# Nanobody substitutions against a DUF427 protein

The target was the DUF427 domain-containing protein from *Algihabitans albus*.

Target sequence: MAETKQKPRIDVVDLSETLEVLFNGEIITRSSRAKVLFEGSLPARYYVPASDVRLELLRPTATKTHCPWKGEANYFSIEVGGKVAEDAVWSYRNPIPEMTKIAGLLSFYPERVDKLHLV

Starting nanobody, numbered sequentially rather than by an antibody scheme: QVQLVESGGGVVQAGGSLRLSCAASGSSFRIIIMAWYRQAPGNVRRLVAAIHSKDGKTNYEDSVRGRFTISRDNAENTVSLQMNSLKPEDTAIYYCNVIYVYSSDGQLKQSWGQGTQVTVSS

In silico complex, binder last:
């Protein structure tokens, strides 16, 4: 939310390494097809194809956010064994045309999962 | 935190060349991606070029493609940017950026250099 009114430059680069996300003892994703999104000086964000994610552990929520430079993000909680990571995952299902390269990919807040790391 | 030291900036005439260098240092880390960004006065910082440590794949901003070359030396944890055919529009503070992990936890981290000025006069 703390972005300036000035349009930030957004760059998306393929990650060669395998990204793994863990929550409550489960591997939520283990993907060799991650992308790194760079947005000015903001923390880098990591996006993975939905097919590399254990979608059965995700619960859609009513939360939506809007970024003028990416579009509308839809959110998911992760639920494992009764433990919930609220709104820990987001996706731009229909991003603005300039951002089609992240369309439908899922990204995770590192602070809302147990680990987000390279394996 | 990984420390970054840039060098090689300066003043050059249009059409000239400069080579920027950035060395990363720290304890028990491994670099994933090294990059150069630049920031002109009144503008946001933006990616100029990036290179993956593992496979050497590169990404370039369109306006520098064919003129700038990013390269890395994994043994020395350094990244360089060879800038040829410089234009006044390339005038900016250039920042080194790395995506890295500590050996102990694999968690992705990011560090920035302090920046080095490049000035291209006509």
């Amino acid at each position: 939310m703390a972005e300036t009114k000035q349009k930030p430059r957004i760059d998306v680069v393929d990650l060669s390494e395998t990204l793994e996300v863990l929550f409550n003892g489960e591997i939520i994703t283990r993907s060799s097809r991650a992308k790194v999104l760079f947005e000015g000086s903001l923390p880098a964000r990591y996006y993975v194809p939905a097919s590399d994610v254990r979608l059965e552990l995700l619960r859609p929520t009513a939360t939506k956010t809007h970024c003028p430079w990416k579009g509308e993000a839809n959110y998911f909680s992760i639920e494992v064994g009764g433990k919930v990571a609220e709104d820990a995952v987001w996706s731009y299902r229909n991003p603005i045309p300039e951002m089609t390269k992240i369309a439908g990919l899922l990204s995770f807040y590192p602070e809302r999962v147990d680990k987000l790391h390279l394996v | 935190q990984v420390q970054l030291v840039e060098s090689g900036g300066g003043v050059v005439q249009a059409g000239g060349s400069l080579r920027l260098s950035c060395a990363a240092s720290g304890s028990s880390f491994r670099i994933i991606i090294m990059a150069w960004y630049r920031q002109a006065p009144g503008n946001v910082r933006r990616l100029v070029a990036a290179i993956h440590s593992k496979d050497g794949k590169t990404n370039y901003e369109d306006s520098v493609r064919g003129r700038f070359t990013i390269s890395r030396d994994n043994a020395e944890n350094t990244v360089s940017l060879q800038m040829n055919s410089l234009k006044p529009e390339d005038t900016a503070i250039y920042y080194c950026n790395v995506i890295y992990v500590y050996s102990s936890d694999g968690q992705l981290k990011q560090s920035w250099g302090q920046g080095t000025q490049v000035t291209v006069s006509s």

All structures and outcomes here are computed predictions, and none was measured in an experiment.

## 1. Ile33Leu

Ile33, in the binder's CDR1 loop, rested against target Val36. Changing it to leucine left predicted affinity about the same, and the starting design remained the parent. The binder shifted, with Leu33 only grazing target Val13. Binder Gln110 gained a contact with target Phe38, perhaps offsetting those lost by binder Leu47, Asn59 and Val101.

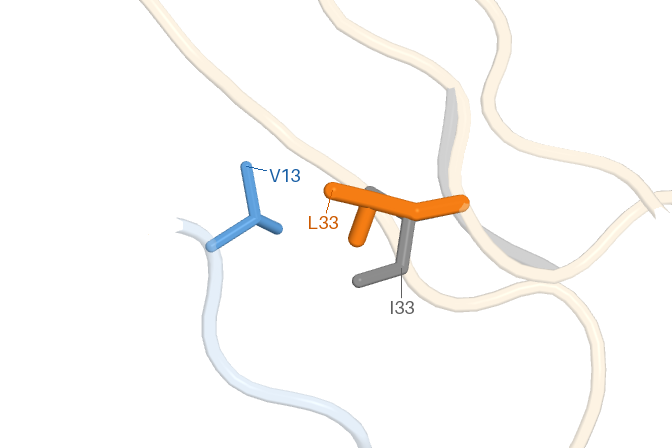
Ile33Leu near target Val13, with the old binder laid onto the new pose, the old side chain gray, the new one orange and the target blue. Each close-up shows one of several predicted models, with close polar atoms joined by dashes; the description keeps to bonds found in a majority of the models.

## 2. Ile32Gln, Lys54Ser, Ile99Val

Ile32 in CDR1 lay against target Glu17 and Leu118, Lys54 in CDR2 brushed target Ser16 and Glu17, and Ile99 in CDR3 met target Phe38. Predicted affinity fell sharply. The model could not place this variant reliably. Weakening two hydrophobic contacts at once was a plausible cause, though no single substitution could be blamed.

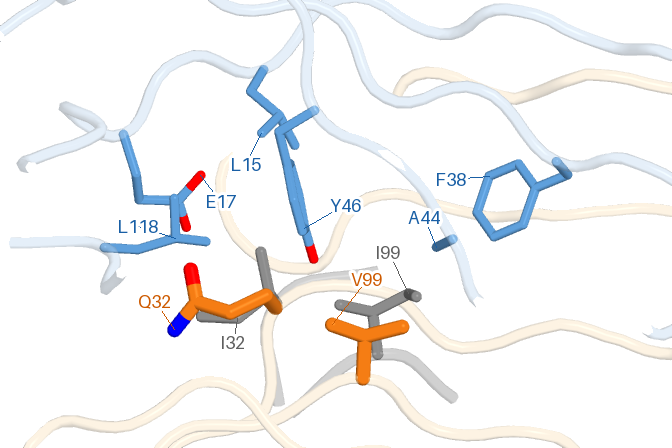
Ile32Gln and Ile99Val with target Glu17, Phe38, Leu118 and their neighbors.

## 3. Ile32Lys, Ile99Trp, Gln110Asp

The same two isoleucines changed along with CDR3 Gln110, which lightly touched target Leu42, Pro43 and Ala44. By the model, the variant was far less likely to bind. No dependable complex emerged. A charge beside target Leu118 or a bulky indole against target Phe38 may have been hard to accommodate.

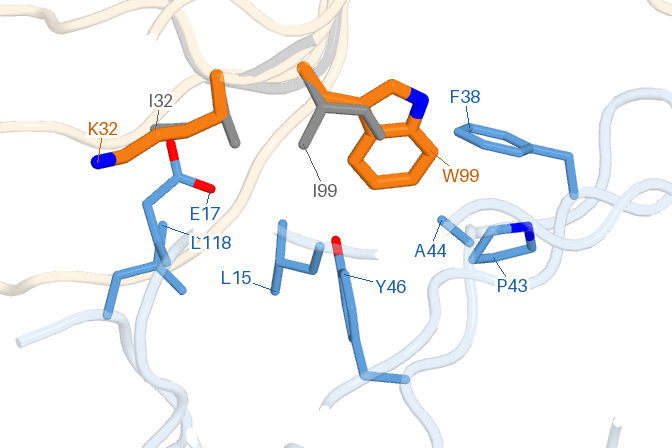
Ile99Trp and Ile32Lys, laid onto the parent's pose, near target Glu17, Phe38, Tyr46 and Leu118.

## 4. Ile32Asn, Asp55Ser, Asn97Leu

Besides Ile32, this variant replaced CDR2 Asp55, which hydrogen-bonded to target Ser16, and CDR3 Asn97, which skimmed target Phe38. The combination was predicted to diminish binding. Its geometry was uncertain, but asparagine probably suited target Leu118 poorly, and the shorter serine may have lost the hydrogen bond.

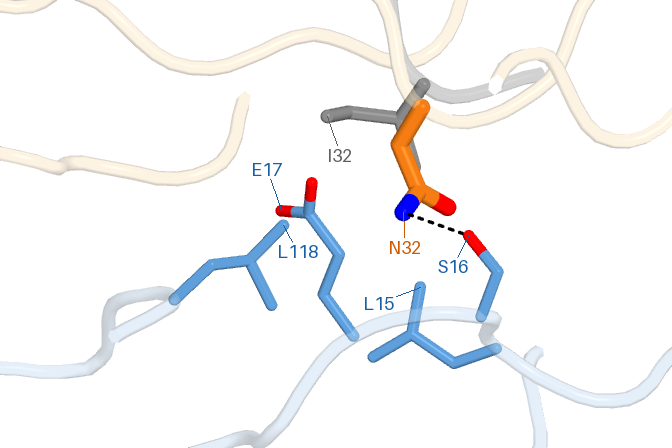
Ile32Asn beside target Leu15, Ser16, Glu17 and Leu118.

## 5. Asp55Leu, Ile99Tyr, Asp105Leu

In the parent, Asp55 bonded to target Ser16, Ile99 contacted target Phe38, and CDR3 Asp105 made a backbone hydrogen bond with target Lys115. Predicted affinity fell, and the new contacts could not be assigned. Leucine's side chain cannot accept a hydrogen bond from target Ser16, and tyrosine may have crowded target Phe38.

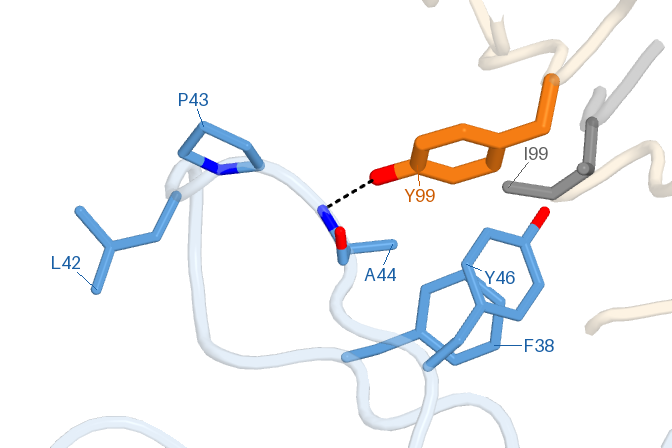
Ile99Tyr among target Phe38, Leu42, Pro43, Ala44 and Tyr46.

## 6. Ile33Tyr

Binder Ile33, next to target Val36, became tyrosine. This substitution alone was predicted to diminish binding greatly, leaving no well-defined binding mode. Since leucine had been tolerated, the site seemed to accept a medium aliphatic side chain but not a larger ring with a polar tip.

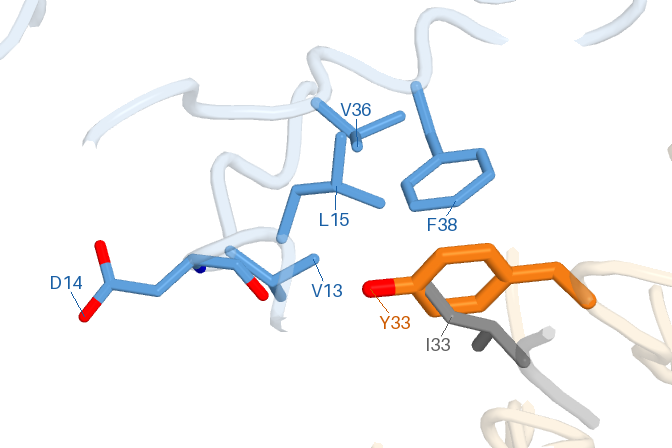
Ile33Tyr with target Val13, Asp14, Leu15, Val36 and Phe38.

## 7. Asp105Gly, Gly106Ala, Leu108Tyr

These CDR3 positions ran along a strand near the target's C terminus. Asp105 bonded to target Lys115, Gly106 shared a backbone hydrogen bond with target Leu118, and Leu108 nestled against target Tyr46 and Leu118. The variant was less likely to bind, by the model, and its placement was unclear. Tyrosine may have been too large, or moving the flexible glycine may have altered the loop's shape.

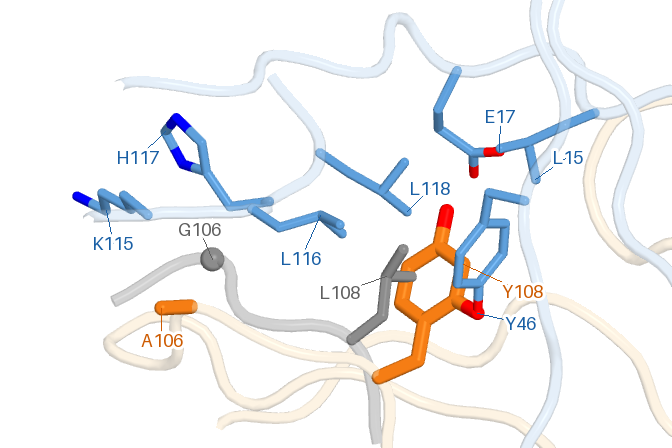
Leu108Tyr and Gly106Ala near target Tyr46 and the stretch from Lys115 to Leu118.

## 8. Ile32Lys, Asp105Asn, Leu108Val

Binder Ile32 and Leu108 both touched target Leu118, while Asp105 bonded to target Lys115. Replacing them brought a steep fall in predicted affinity. With no trustworthy structure, the reason remained a guess: a charged lysine and a shorter valine could have left target Leu118 poorly covered.

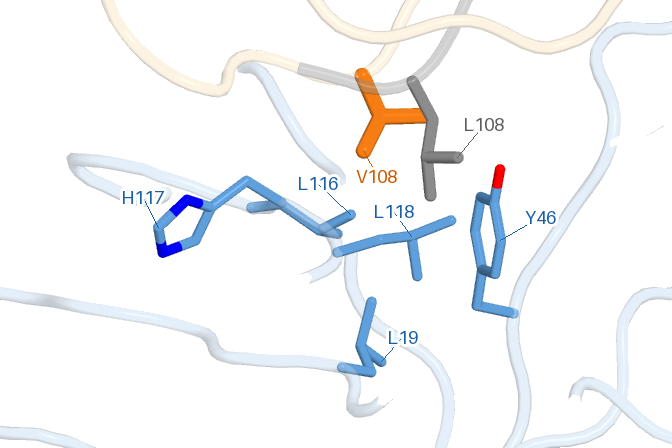
Leu108Val with target Leu19, Tyr46, Leu116, His117 and Leu118.

## 9. His52Gln

His52 in CDR2 made only glancing contact with target Asp14, Leu15 and Ser16. Glutamine was predicted to boost binding, and this variant became the parent.

Gln52 hydrogen-bonded to the backbone of target Asp14 and Ser16 and to the Ser16 side chain, while lying against Leu15 and Ser16. Binder Lys54 also settled onto target Glu17, though binder Val101 lost target Leu118. A flexible amide, able to donate and accept hydrogen bonds, probably reached backbone groups that the rigid imidazole ring could not.

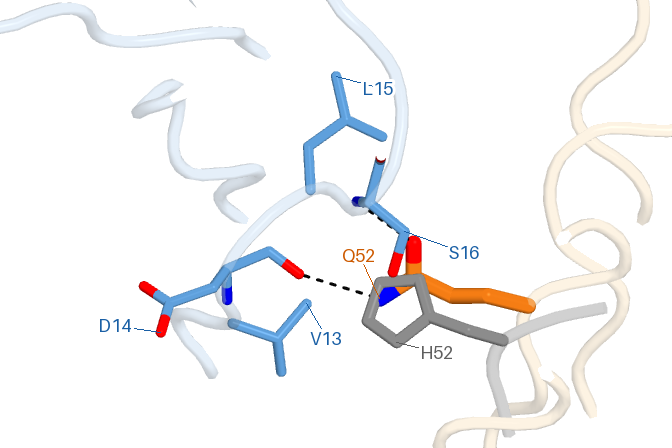
His52Gln alongside target Val13, Asp14, Leu15 and Ser16.

## 10. Ile32Val

Binder Ile32, which contacted target Glu17 and Leu118, was shortened to valine. Predicted affinity rose markedly, and the substitution was carried forward.

Val32 kept the contact with target Leu118 but no longer pressed on Glu17. The trim may have relieved crowding of that charged residue while preserving the hydrophobic contact. This reading also fitted the losses with glutamine, lysine and asparagine here, although each had come with other substitutions.

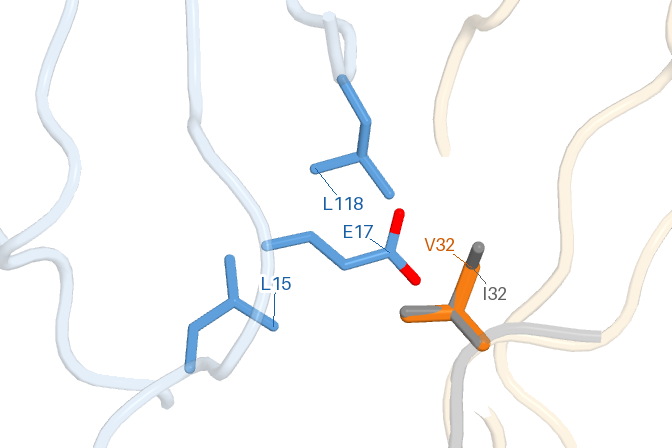
Ile32Val near target Leu15, Glu17 and Leu118.

## 11. Ile33Leu, Lys54Asn, Asp55Ser

In the new parent, Ile33 leaned on target Phe38, Lys54 lay against target Glu17, and Asp55 bonded to target Ser16. The model rated the variant much less likely to bind. Leu33 and Asn54 kept their partners, but Ser55 lost the hydrogen bond and binder Gln52 lost its snug fit against target Ser16. A looser hold on that serine was a likely contributor, though Asp55Ser was never tested alone.

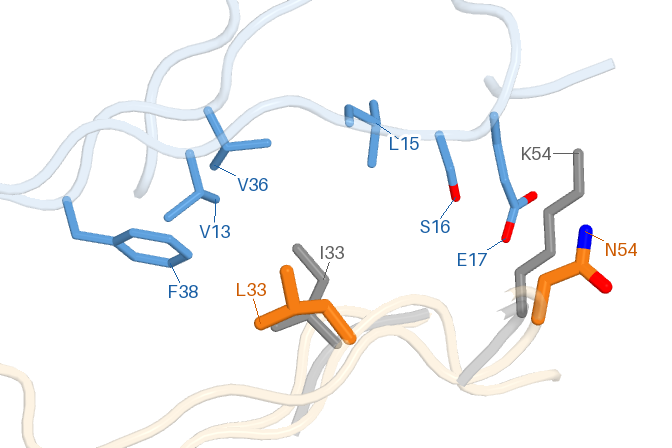
Ile33Leu and Lys54Asn with target Ser16, Glu17, Val36, Phe38 and nearby residues.

## 12. Arg30Glu, Gln52Arg, Leu108Met

CDR1 Arg30 formed a salt bridge with target Glu17, Gln52 bonded to target Asp14 and Ser16, and Leu108 contacted target Tyr46, Leu116 and Leu118. Predicted affinity fell a long way, and the model settled on no clear arrangement. Glu30 probably repelled target Glu17, while arginine at 52 could not accept hydrogen bonds as the amide could.

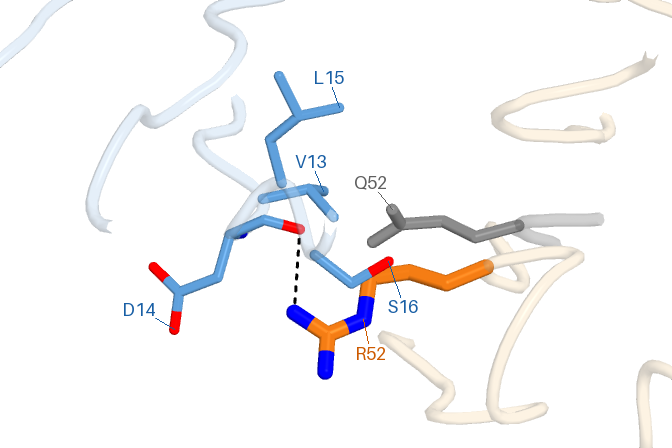
Gln52Arg beside target Val13, Asp14, Leu15 and Ser16.

## 13. Met34Leu, Gly106Lys, Gln107Ile

CDR1 Met34 had no lasting target contact. In CDR3, Gly106 bonded to the backbone of target Leu118, and Gln107 grazed target Leu116 and His117. Together the substitutions were predicted to boost binding, and all three entered the parent.

Lys106 kept the backbone bond and also lay against target Leu118, Ile107 met target Lys115, and binder Val101 regained target Leu118. Leu34 stayed out of the interface. Added nonpolar contact along the target strand plausibly explained the gain, but the credit could not be divided.

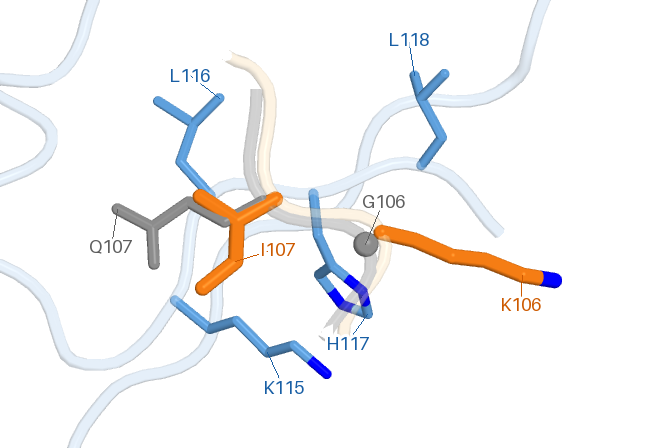
Gln107Ile and Gly106Lys along target Lys115, Leu116, His117 and Leu118.

## 14. Asp105Tyr

Binder Asp105 made a backbone hydrogen bond with target Lys115. With tyrosine there, predicted affinity fell. The bond survived, so the contacts did not explain the loss. Aspartate may have favored the loop's turn or complemented the nearby lysine's charge, consistent with the losses in every combination that had removed it.

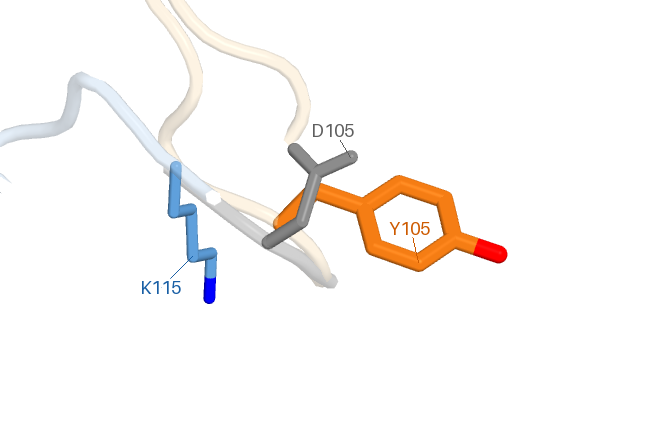
Asp105Tyr next to target Lys115.

## 15. Ile31Leu, Leu34Pro, Lys109Arg

Ile31 and Leu34 in CDR1 and Lys109 in CDR3 all lacked persistent contact with the target. The variant was more likely to bind, by the model, and became the parent. The new residues made no stable target contacts either, leaving the gain unexplained. An indirect effect, such as proline restricting the shape of CDR1, was one possibility.

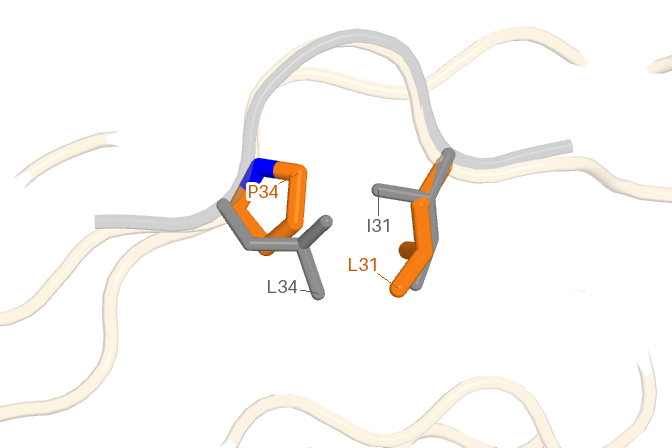
Ile31Leu and Leu34Pro, with no target residue close enough to be drawn.

## 16. Asn59Pro

Asn59 in CDR2 sat against target Val13. Proline was predicted to diminish binding. It scarcely reached Val13, and neighboring contacts rearranged: binder Ile33 moved from target Phe38 to Leu15 and Val36, binder Tyr37 gained target Phe38 as Leu47 lost it, and binder Gln52 lost target Leu15. Proline's constrained backbone may have distorted this face of the nanobody.

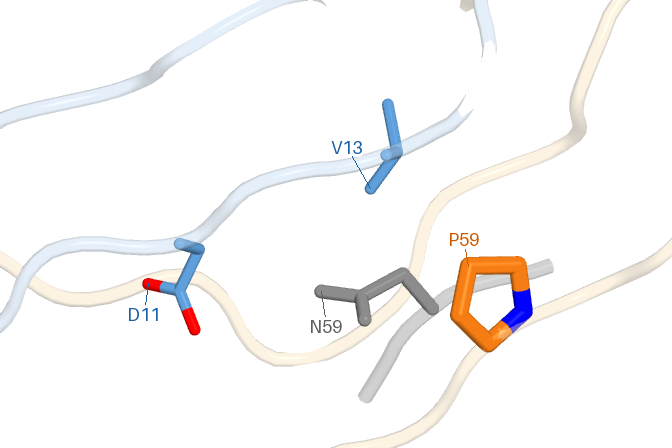
Asn59Pro near target Asp11 and Val13.

## 17. Lys106Ile

Binder Lys106 lay against target Leu118 and bonded to its backbone. Predicted affinity fell with isoleucine. Both interactions persisted, and binder Ile99 even gained target Tyr46, so the contacts offered no explanation. A β-branched residue may have suited this loop less well than lysine.

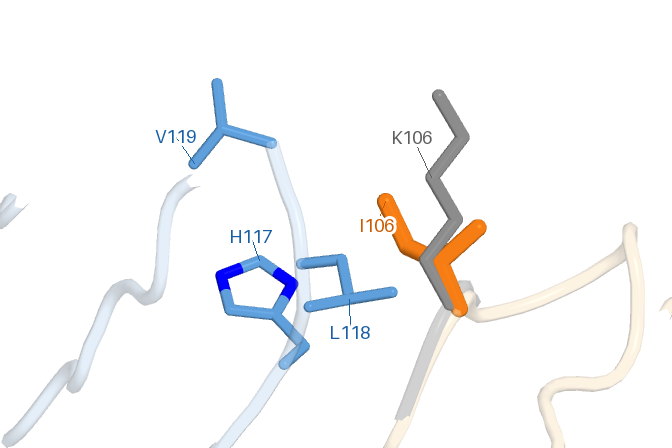
Lys106Ile with target His117, Leu118 and Val119.

## 18. Lys54Met

Lys54 in CDR2 rested on target Glu17. Methionine left predicted affinity essentially unchanged, and the parent was kept. Met54 contacted both target Ser16 and Glu17, suggesting that a long side chain could serve here without a positive charge.

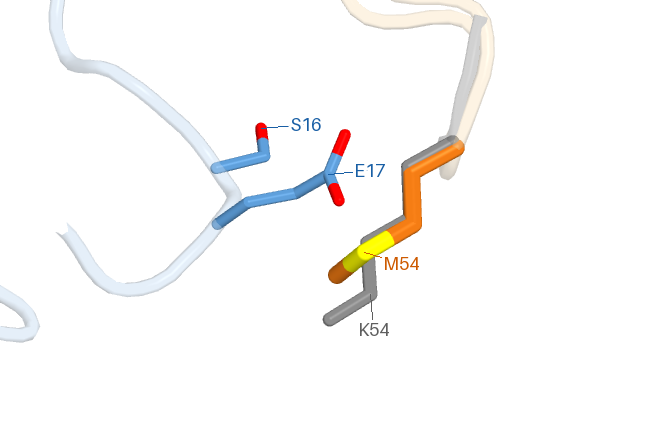
Lys54Met beside target Ser16 and Glu17.

## The final design and what the predictions favored

Variant 15 was the best design, with predicted affinity far above that of the start. It carried Ile31Leu, Ile32Val, Met34Pro, His52Gln, Gly106Lys, Gln107Ile and Lys109Arg, and its interface was modelled with confidence.

Final sequence: QVQLVESGGGVVQAGGSLRLSCAASGSSFRLVIPAWYRQAPGNVRRLVAAIQSKDGKTNYEDSVRGRFTISRDNAENTVSLQMNSLKPEDTAIYYCNVIYVYSSDKILRQSWGQGTQVTVSS

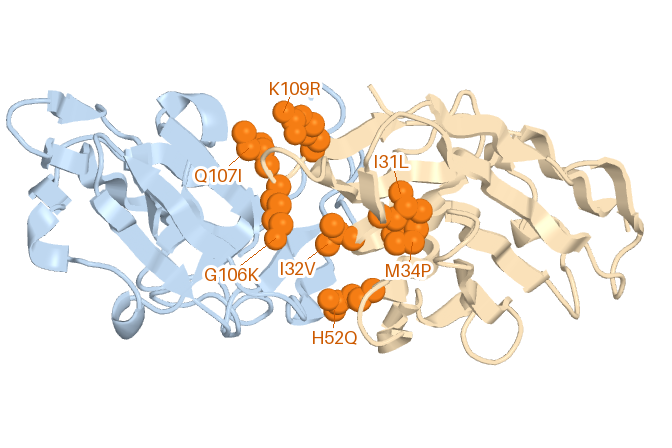
The whole final complex, with the target pale blue, the binder pale orange and the side chains that differ from the start as orange spheres.

Along target Asp14 to Glu17, the predictions favored well-matched polar partners: binder Gln52 for the backbone and Ser16, Asp55 for Ser16, and a positive Arg30 for Glu17. Binder position 54 accepted either lysine or methionine.

Against target Phe38, Tyr46 and Leu118, they favored modest aliphatic side chains, namely binder Val32, Ile33, Ile99, Val101 and Leu108. Ile32Val and His52Gln were the only gains traced to single substitutions.

Along target Lys115 to Leu118, they favored a CDR3 that made backbone hydrogen bonds through Asp105, Lys106 and Leu108, with Ile107 adding nonpolar contact. Framework residues completed the interface at target Arg9, Asp11, Phe38 and Ser41.

Single substitutions argued against tyrosine at binder position 33 or 105, proline at 59 and isoleucine at 106. Combinations argued, less directly, against polar or charged residues at 32, aromatic rings at 99 or 108, reversing the charge at 30, and giving up Gln52 or Asp55.